Interviewer: The target is a DUF4142 domain-containing protein from Cytophagales: MKTSTAGTLLLAACLLTACGNDAKDKAQEQNEARIDKQATAMSDDAKKEAKQVAGYMVDLFSMGLTEYELSKIALQKATNPEVRSYAQQAMNAHQQSEKSLRDAARQLNVTLPAGLSDDGEDRVSELQNTKAGTAFDIQYLKEMGTVNNKTIDLAKDLRDDAPTDQVRDIAKKILADDNTHKDRAKQLKNVLE

The starting binder is this nanobody: EVQLVESGGGLVQPGGSLRLSCAASGFSLSSPSPIGWVRRAPGKGEELVAYIIPVFGSTWYADSVKGRFTISADISKNTAYLQMNSLRVEDTAVYYCARGRRMGSTVGNVDYWGQGTLVTVSS

Structure prediction before any mutation:
Amino acid sequence: MKTSTAGTLLLAACLLTACGNDAKDKAQEQNEARIDKQATAMSDDAKKEAKQVAGYMVDLFSMGLTEYELSKIALQKATNPEVRSYAQQAMNAHQQSEKSLRDAARQLNVTLPAGLSDDGEDRVSELQNTKAGTAFDIQYLKEMGTVNNKTIDLAKDLRDDAPTDQVRDIAKKILADDNTHKDRAKQLKNVLE
Amino acid sequence: EVQLVESGGGLVQPGGSLRLSCAASGFSLSSPSPIGWVRRAPGKGEELVAYIIPVFGSTWYADSVKGRFTISADISKNTAYLQMNSLRVEDTAVYYCARGRRMGSTVGNVDYWGQGTLVTVSS
């Protein structure tokens, strides 16, 4: 790596490792390294499948943190009582699923994110900076719908690929909760618009 | 087809040790699917004793055997092992190698069973 080229590549690598500085990406990098070390004698397909399962758990946990922080803001700033009730229900569901995901991750030696992803931080910051009122309530519900669309797909994948009943049951619970929360958010958003 | 062949059972005194082996064929232990051991003691139902998911380095043990039993796998031999130390009379059972698409704390998702190997712990 030459000095001038190395300077450019190091800046690009620093920007790429800034993507790796994302708490979600950092956790998954650790998981993939651990799986590669643990499974040295194993097939590439077996390692890939294990990395996918770890990735689903990491992504679900990361998006759950985002949902929790968005809902915490909404509990304080939302003006509509049914939106506040929705936020409380979302926070309660997250606390249950967080505990369950942590236990399952420990059993599988999967590292979970220590904090919000960069996307999660951006969503939280944007919502924090939105002035209280009906527009805030609508934006909160829209953000929750977007996140729930992604978590529904991740939960289906984790359910289908789960190597333990504990992981499968958590995925099924998250899937059921996220479908309910998505439908409720859509209903409330329609009433407010 | 999938076959699981156990060996290593026998008669041992309390406090003794045995090592059970399960030679697998028809699938690879490098698969993310769990492999483990179920036991059936006289007059008792099936108890999931331990399982391993080698690609994760993940193991699970029933409370009744924690600290005394160790499960492992040798991928190159496609064989799982159960090292049983500090054996007790209540460990007397037929031990079956078991594979499932998924494992929990019970045997509900076991889809392949070995023939069983008898372990007798007795004076």

Designer: All the structures and outcomes we discuss are computed predictions rather than laboratory measurements.

Interviewer: Numbering each chain sequentially, what does Arg101Lys in the binder's CDR3 do?

Designer: It is predicted to stabilize the complex and becomes the baseline. Arginine and lysine both just graze target Asp160, Ala162 and Pro163, and both are positive, so the contacts don't explain the gain.

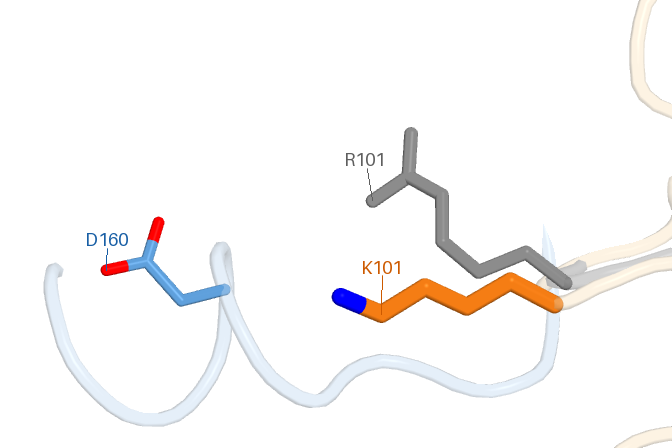
Arg101Lys beside target Asp160, with the old side chain in gray, the new one in orange and the target in blue. Throughout, dashed lines are the polar contacts of just the one model drawn; a bond that most other predictions lack is treated as absent in the text.

Interviewer: And Asn109Lys, further along CDR3?

Designer: That is predicted to be harmless but no help, so the baseline stays. Binder Asn109 hydrogen-bonds to target Asp165, whereas lysine finds no lasting partner despite its complementary charge. The bond appears dispensable.

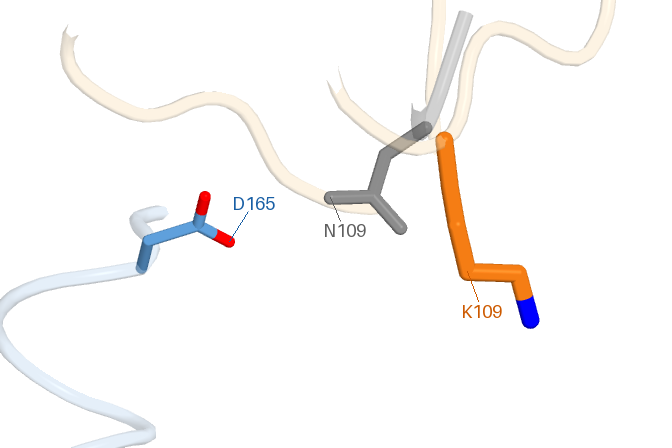
Binder mutation Asn109Lys with target Asp165.

Interviewer: What about Met103Asp in the same loop?

Designer: It comes out far behind in the prediction. The backbone of Met103 hydrogen-bonds to the backbone of target Pro163 and Asp165. Aspartate loses both bonds and rests against target Gln166 instead. Binder Arg102 also leaves target Pro163 and Thr164, and binder Phe56 leaves target Val110. A negative charge near the target's acidic Asp165 may displace the loop.

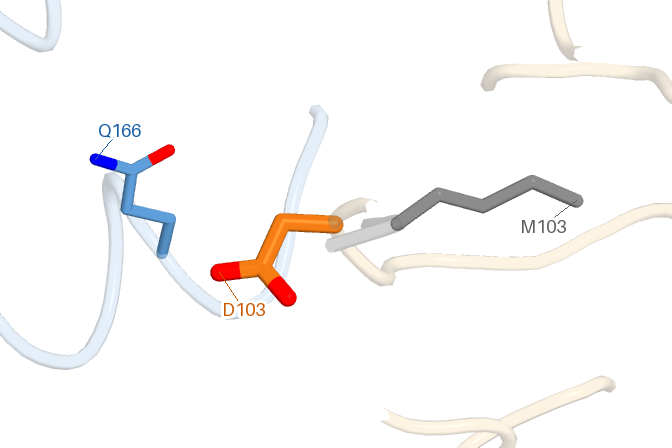
Met103Asp with target Gln166, the old binder superimposed on the new pose.

Interviewer: How does Thr59Ser in CDR2 fare?

Designer: It matches the baseline in silico and isn't kept. The backbone of Thr59 hydrogen-bonds to target Gln107, while serine makes no consistent contact. Neither that bond nor threonine's methyl group seems to count for much.

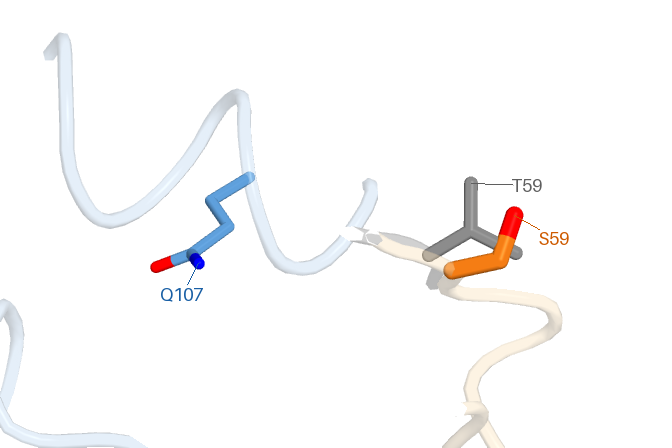
Thr59Ser with target Gln107.

Interviewer: And Pro54Ala, also in CDR2?

Designer: Predicted binding is about the same, and proline stays. Either residue only brushes target Gln38 and Met42, and the loop apparently manages without proline's rigid ring.

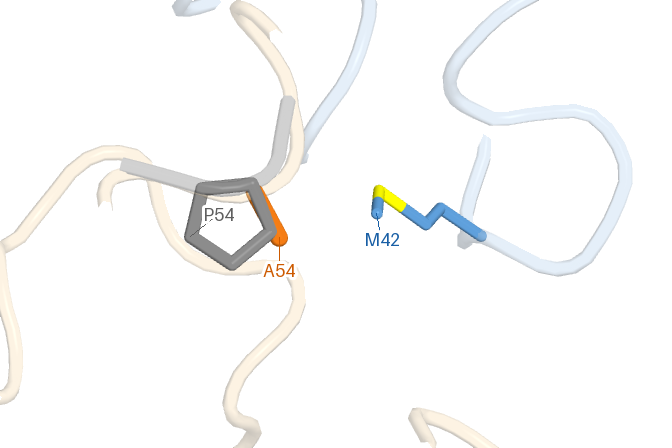
Pro54Ala beside target Met42.

Interviewer: What happens next door with Val55Thr?

Designer: The variant is predicted to bind more weakly. Val55 nestles against target Met42 and Ala50, while threonine keeps Met42 but trades Ala50 for Ala46. The two side chains are similar in shape, so the likely cost is putting a hydroxyl in place of a methyl against a nonpolar patch.

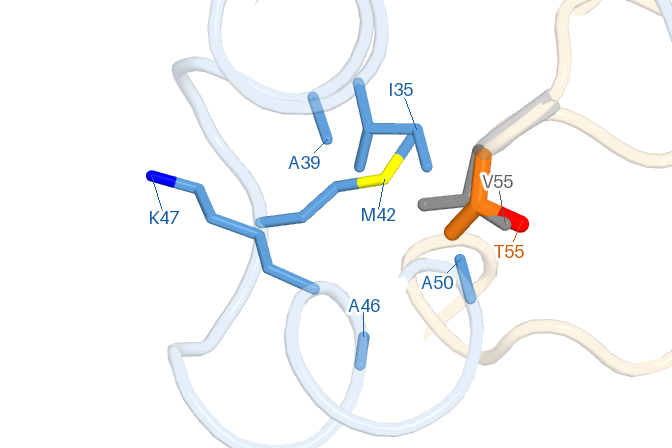
Val55Thr among target Ile35, Ala39, Met42, Ala46, Lys47 and Ala50.

Interviewer: Back in CDR3, what does Gly104Ser do?

Designer: It underperforms in silico. Glycine hardly meets target Asp165, and serine does settle against it. However, target Pro163 loses both its packing with binder Ile53 and its backbone bond to binder Met103. Making room for a side chain may shift the loop, so that an added contact costs more useful ones.

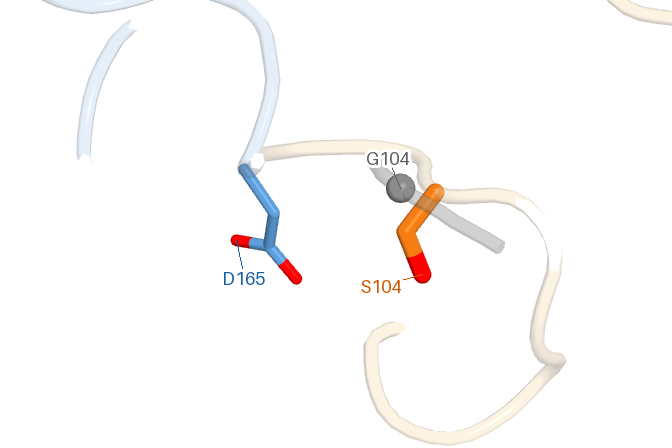
Gly104Ser with target Asp165.

Interviewer: What about Lys101Ala?

Designer: That mutation is predicted to be harmful, so lysine remains. Alanine still skims target Ala162 and Pro163 but no longer reaches Asp160, and binder Phe56 loses contact with target Val110. Something about lysine's reach or polarity may help, though such faint contacts are thin evidence.

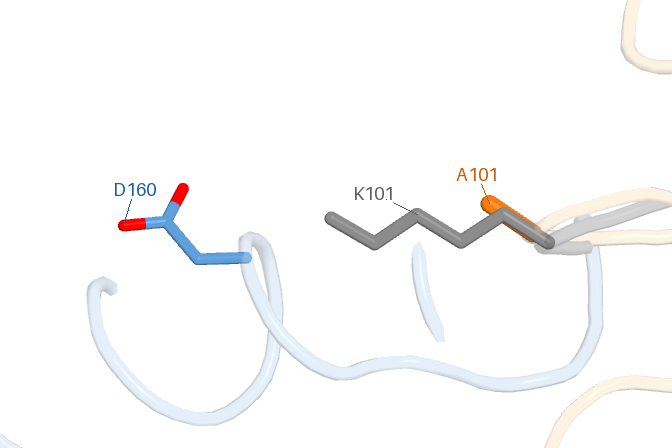
Lys101Ala with target Asp160.

Interviewer: How do Ser58Thr in CDR2 and Gly104Phe in CDR3 do together?

Designer: They are predicted to destabilize the complex severely. In the baseline, Ser58 hydrogen-bonds to the backbone of target Gln107 and lies against Leu108, while Gly104 sits near target Asp165. The variant can't be placed reliably on the target, so there are no new contacts to read. A bulky ring where even serine is unfavorable is a plausible cause, but the two mutations aren't separated.

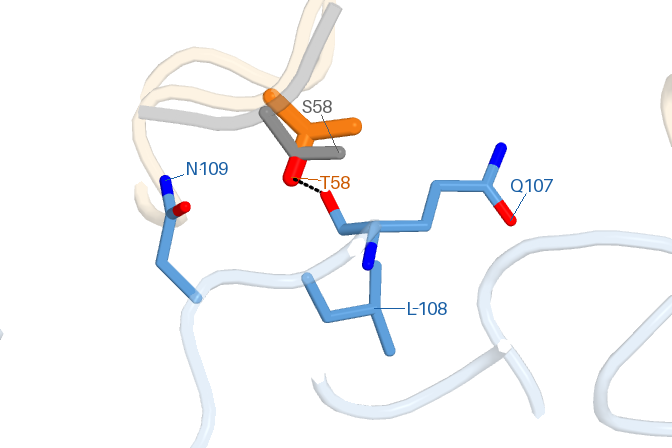
Ser58Thr with target Gln107, Leu108 and Asn109.

Interviewer: And Met103Tyr?

Designer: Binding is predicted to be much weaker. Tyrosine keeps the backbone bond to target Asp165 but drops the one to Pro163. Binder Arg102 also loses its packing against Pro163 and its salt bridge to Asp165. Since aspartate and tyrosine both disturb this arrangement, methionine's flexible, unbranched side chain may be what lets the backbone seat properly.

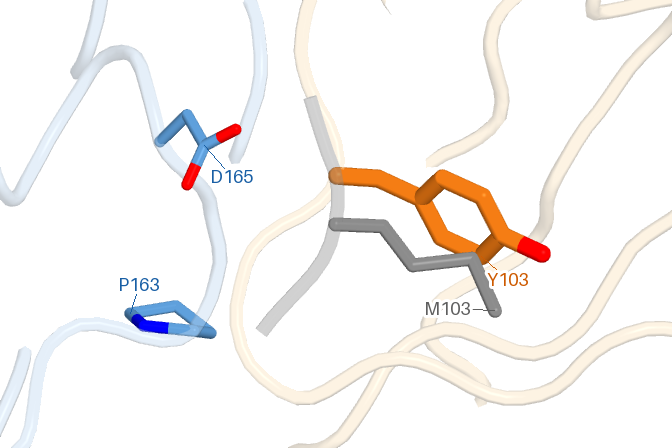
Met103Tyr with target Pro163 and Asp165.

Interviewer: What does Phe56Gly do in CDR2?

Designer: It underperforms by a wide margin in silico. Phe56 lies across target Ala50, Val53, Leu108 and Val110, and its backbone hydrogen-bonds to the target's Asn109. With glycine, no trustworthy binding arrangement emerges. The ring probably serves as a hydrophobic anchor, and glycine may loosen the loop as well.

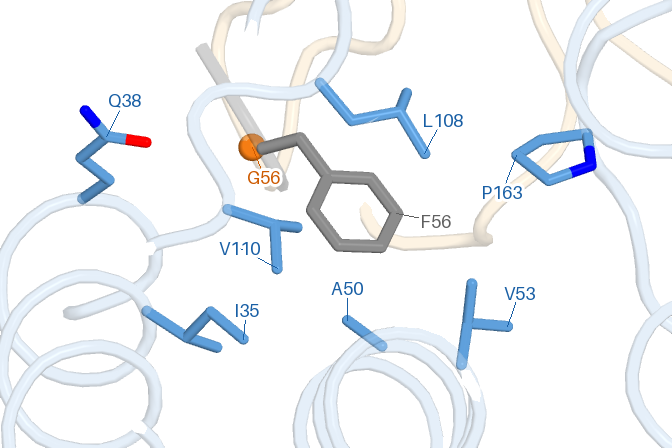
Phe56Gly overlaid on the earlier design's pose, with target Ile35, Gln38, Ala50, Val53, Leu108, Val110 and Pro163.

Interviewer: What about Pro32Asp in CDR1 with Asn109Leu in CDR3?

Designer: The pair comes out far behind in the prediction. Pro32 rests on target Ala46 and Glu49, whereas aspartate brings a negative charge close to that glutamate. Leucine gives up the hydrogen bond to target Asp165. New packing of binder Pro54 against target Met42, and binder Ile75 against target Ala41, doesn't compensate. Charge repulsion is the likelier problem, since Asn109Lys loses the same bond harmlessly, but leucine could carry a cost of its own.

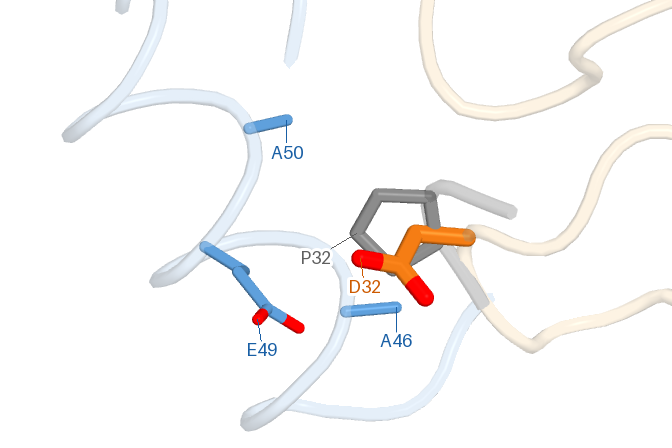
Pro32Asp with target Ala46, Glu49 and Ala50.

Interviewer: How does Lys101Asn compare?

Designer: It comes out level in the prediction, and the baseline keeps lysine. Like alanine, asparagine grazes target Ala162 and Pro163 without reaching Asp160, so neither that contact nor a positive charge looks necessary. A preference for a polar side chain smaller than arginine would fit all four residues seen here.

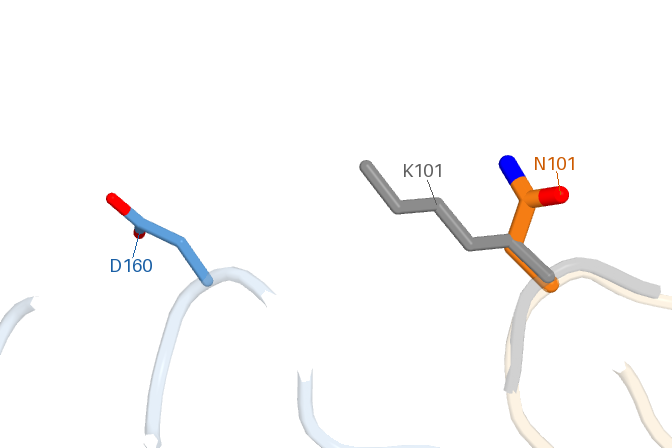
Lys101Asn with target Asp160.

Interviewer: And Pro32Ile in CDR1?

Designer: This variant is predicted to bind more tightly and becomes the baseline, with Lys101 retained. Isoleucine keeps the contact with target Glu49 and exchanges Ala46 for Ala50 along the helix. Binder Ser30 gains hydrogen bonds to the backbone and side chain of target Ser43, and binder Pro54 settles against target Met42. A larger nonpolar side chain may suit this helix face, and removing proline may also let CDR1 adjust.

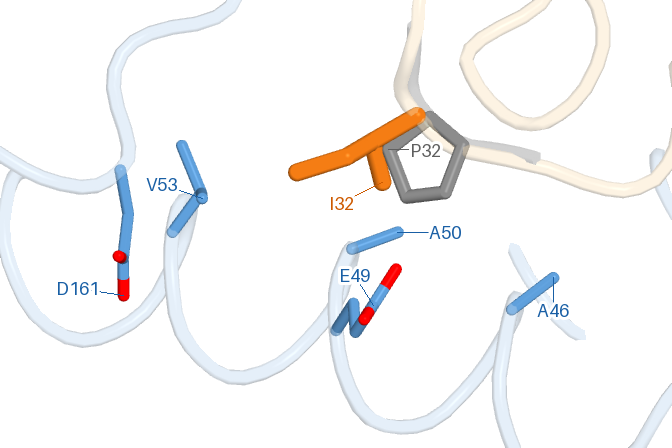
Pro32Ile among target Ala46, Glu49, Ala50, Val53 and Asp161.

Interviewer: What happens with Ser30Gly in CDR1 plus Ile52Leu in CDR2?

Designer: Together they outperform the baseline in silico, and both are carried forward. Glycine gives up serine's bonds to target Ser43 and its packing against Met42, only skimming Met42 and Ala46. Binder position 52 has no persistent target contact before or after. Meanwhile, binder Ile32 moves from target Ala50 to Val53 and Pro163, the backbone of binder Pro54 gains a hydrogen bond to target Gln38, and binder Ser58 loses its bond to target Gln107. The loops may be seating themselves better, but neither mutation can be credited alone.

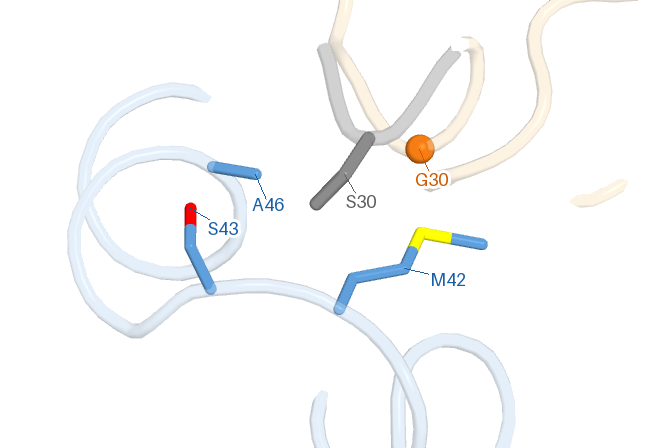
Ser30Gly with target Met42, Ser43 and Ala46.

Interviewer: And Gly30Leu in CDR1 with Gly57Ala in CDR2?

Designer: That combination is predicted to be very harmful and isn't kept. Both glycines touch the target only lightly. Leucine presses against target Ala41 and Met42, while alanine meets target Gln38 and makes a backbone hydrogen bond to target Asn109. Binder Ser58 regains its bond to target Gln107, though binder Val55 loses target Ala46. These changes are mostly gains and don't explain the result. One or both glycines may provide room or flexibility that the loops need.

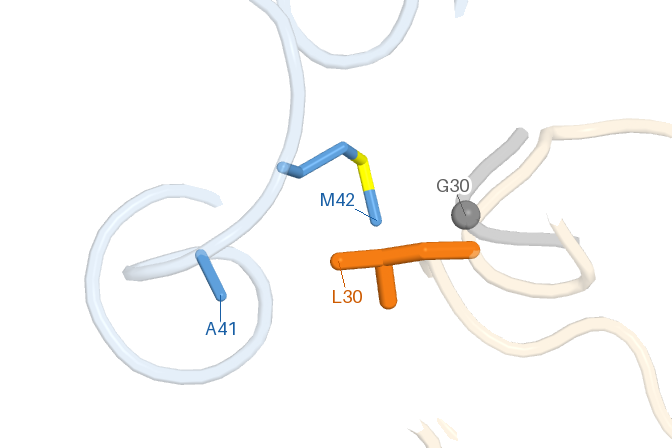
Gly30Leu with target Ala41 and Met42.

Interviewer: Which design is best overall?

Designer: The one carrying Ser30Gly, Pro32Ile, Ile52Leu and Arg101Lys. It comes out far ahead of the start in the prediction, with a confidently modelled interface. Its sequence is: EVQLVESGGGLVQPGGSLRLSCAASGFSLGSISPIGWVRRAPGKGEELVAYLIPVFGSTWYADSVKGRFTISADISKNTAYLQMNSLRVEDTAVYYCARGKRMGSTVGNVDYWGQGTLVTVSS

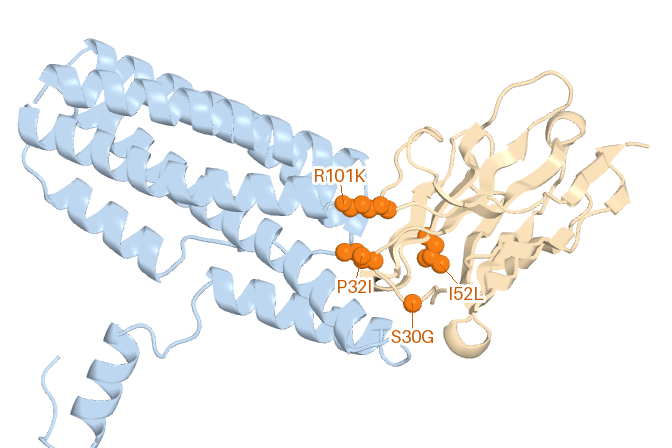
The whole final complex, with the target in pale blue, the binder in pale orange and the side chains that differ from the start as orange spheres.

Interviewer: So what does this target want from a binder?

Designer: The predictions favor nonpolar side chains against its helices. Binder Phe56 spreads a large ring over target Ile35, Ala50, Val53 and Leu108, binder Val55 covers target Met42, Ala46 and Ala50, and binder Ile32 reaches target Glu49, Val53 and Pro163.

They also favor a close fit to the target loop around Pro163. Binder Arg102 runs along it and forms a salt bridge to target Asp165, while binder Met103 pairs backbone to backbone with Pro163 and Asp165. Methionine at 103 and glycine at 104 appear to preserve that fit. Binder position 101 does best with lysine or asparagine, and in the final model lysine hydrogen-bonds to the backbone of target Asp160. Binder Tyr51, Ile53 and Ile75 add contacts, though like Arg102 they are never varied.

Binder positions 54, 59 and 109 tolerate their single substitutions. The predictions argue against removing the ring at 56, adding a hydroxyl at 55, trimming 101 to alanine, putting aspartate or tyrosine at 103, or enlarging 104. Less certainly, because the evidence comes from paired mutations, they also disfavor an acidic residue at 32 beside target Glu49 and larger side chains at binder positions 30 and 57.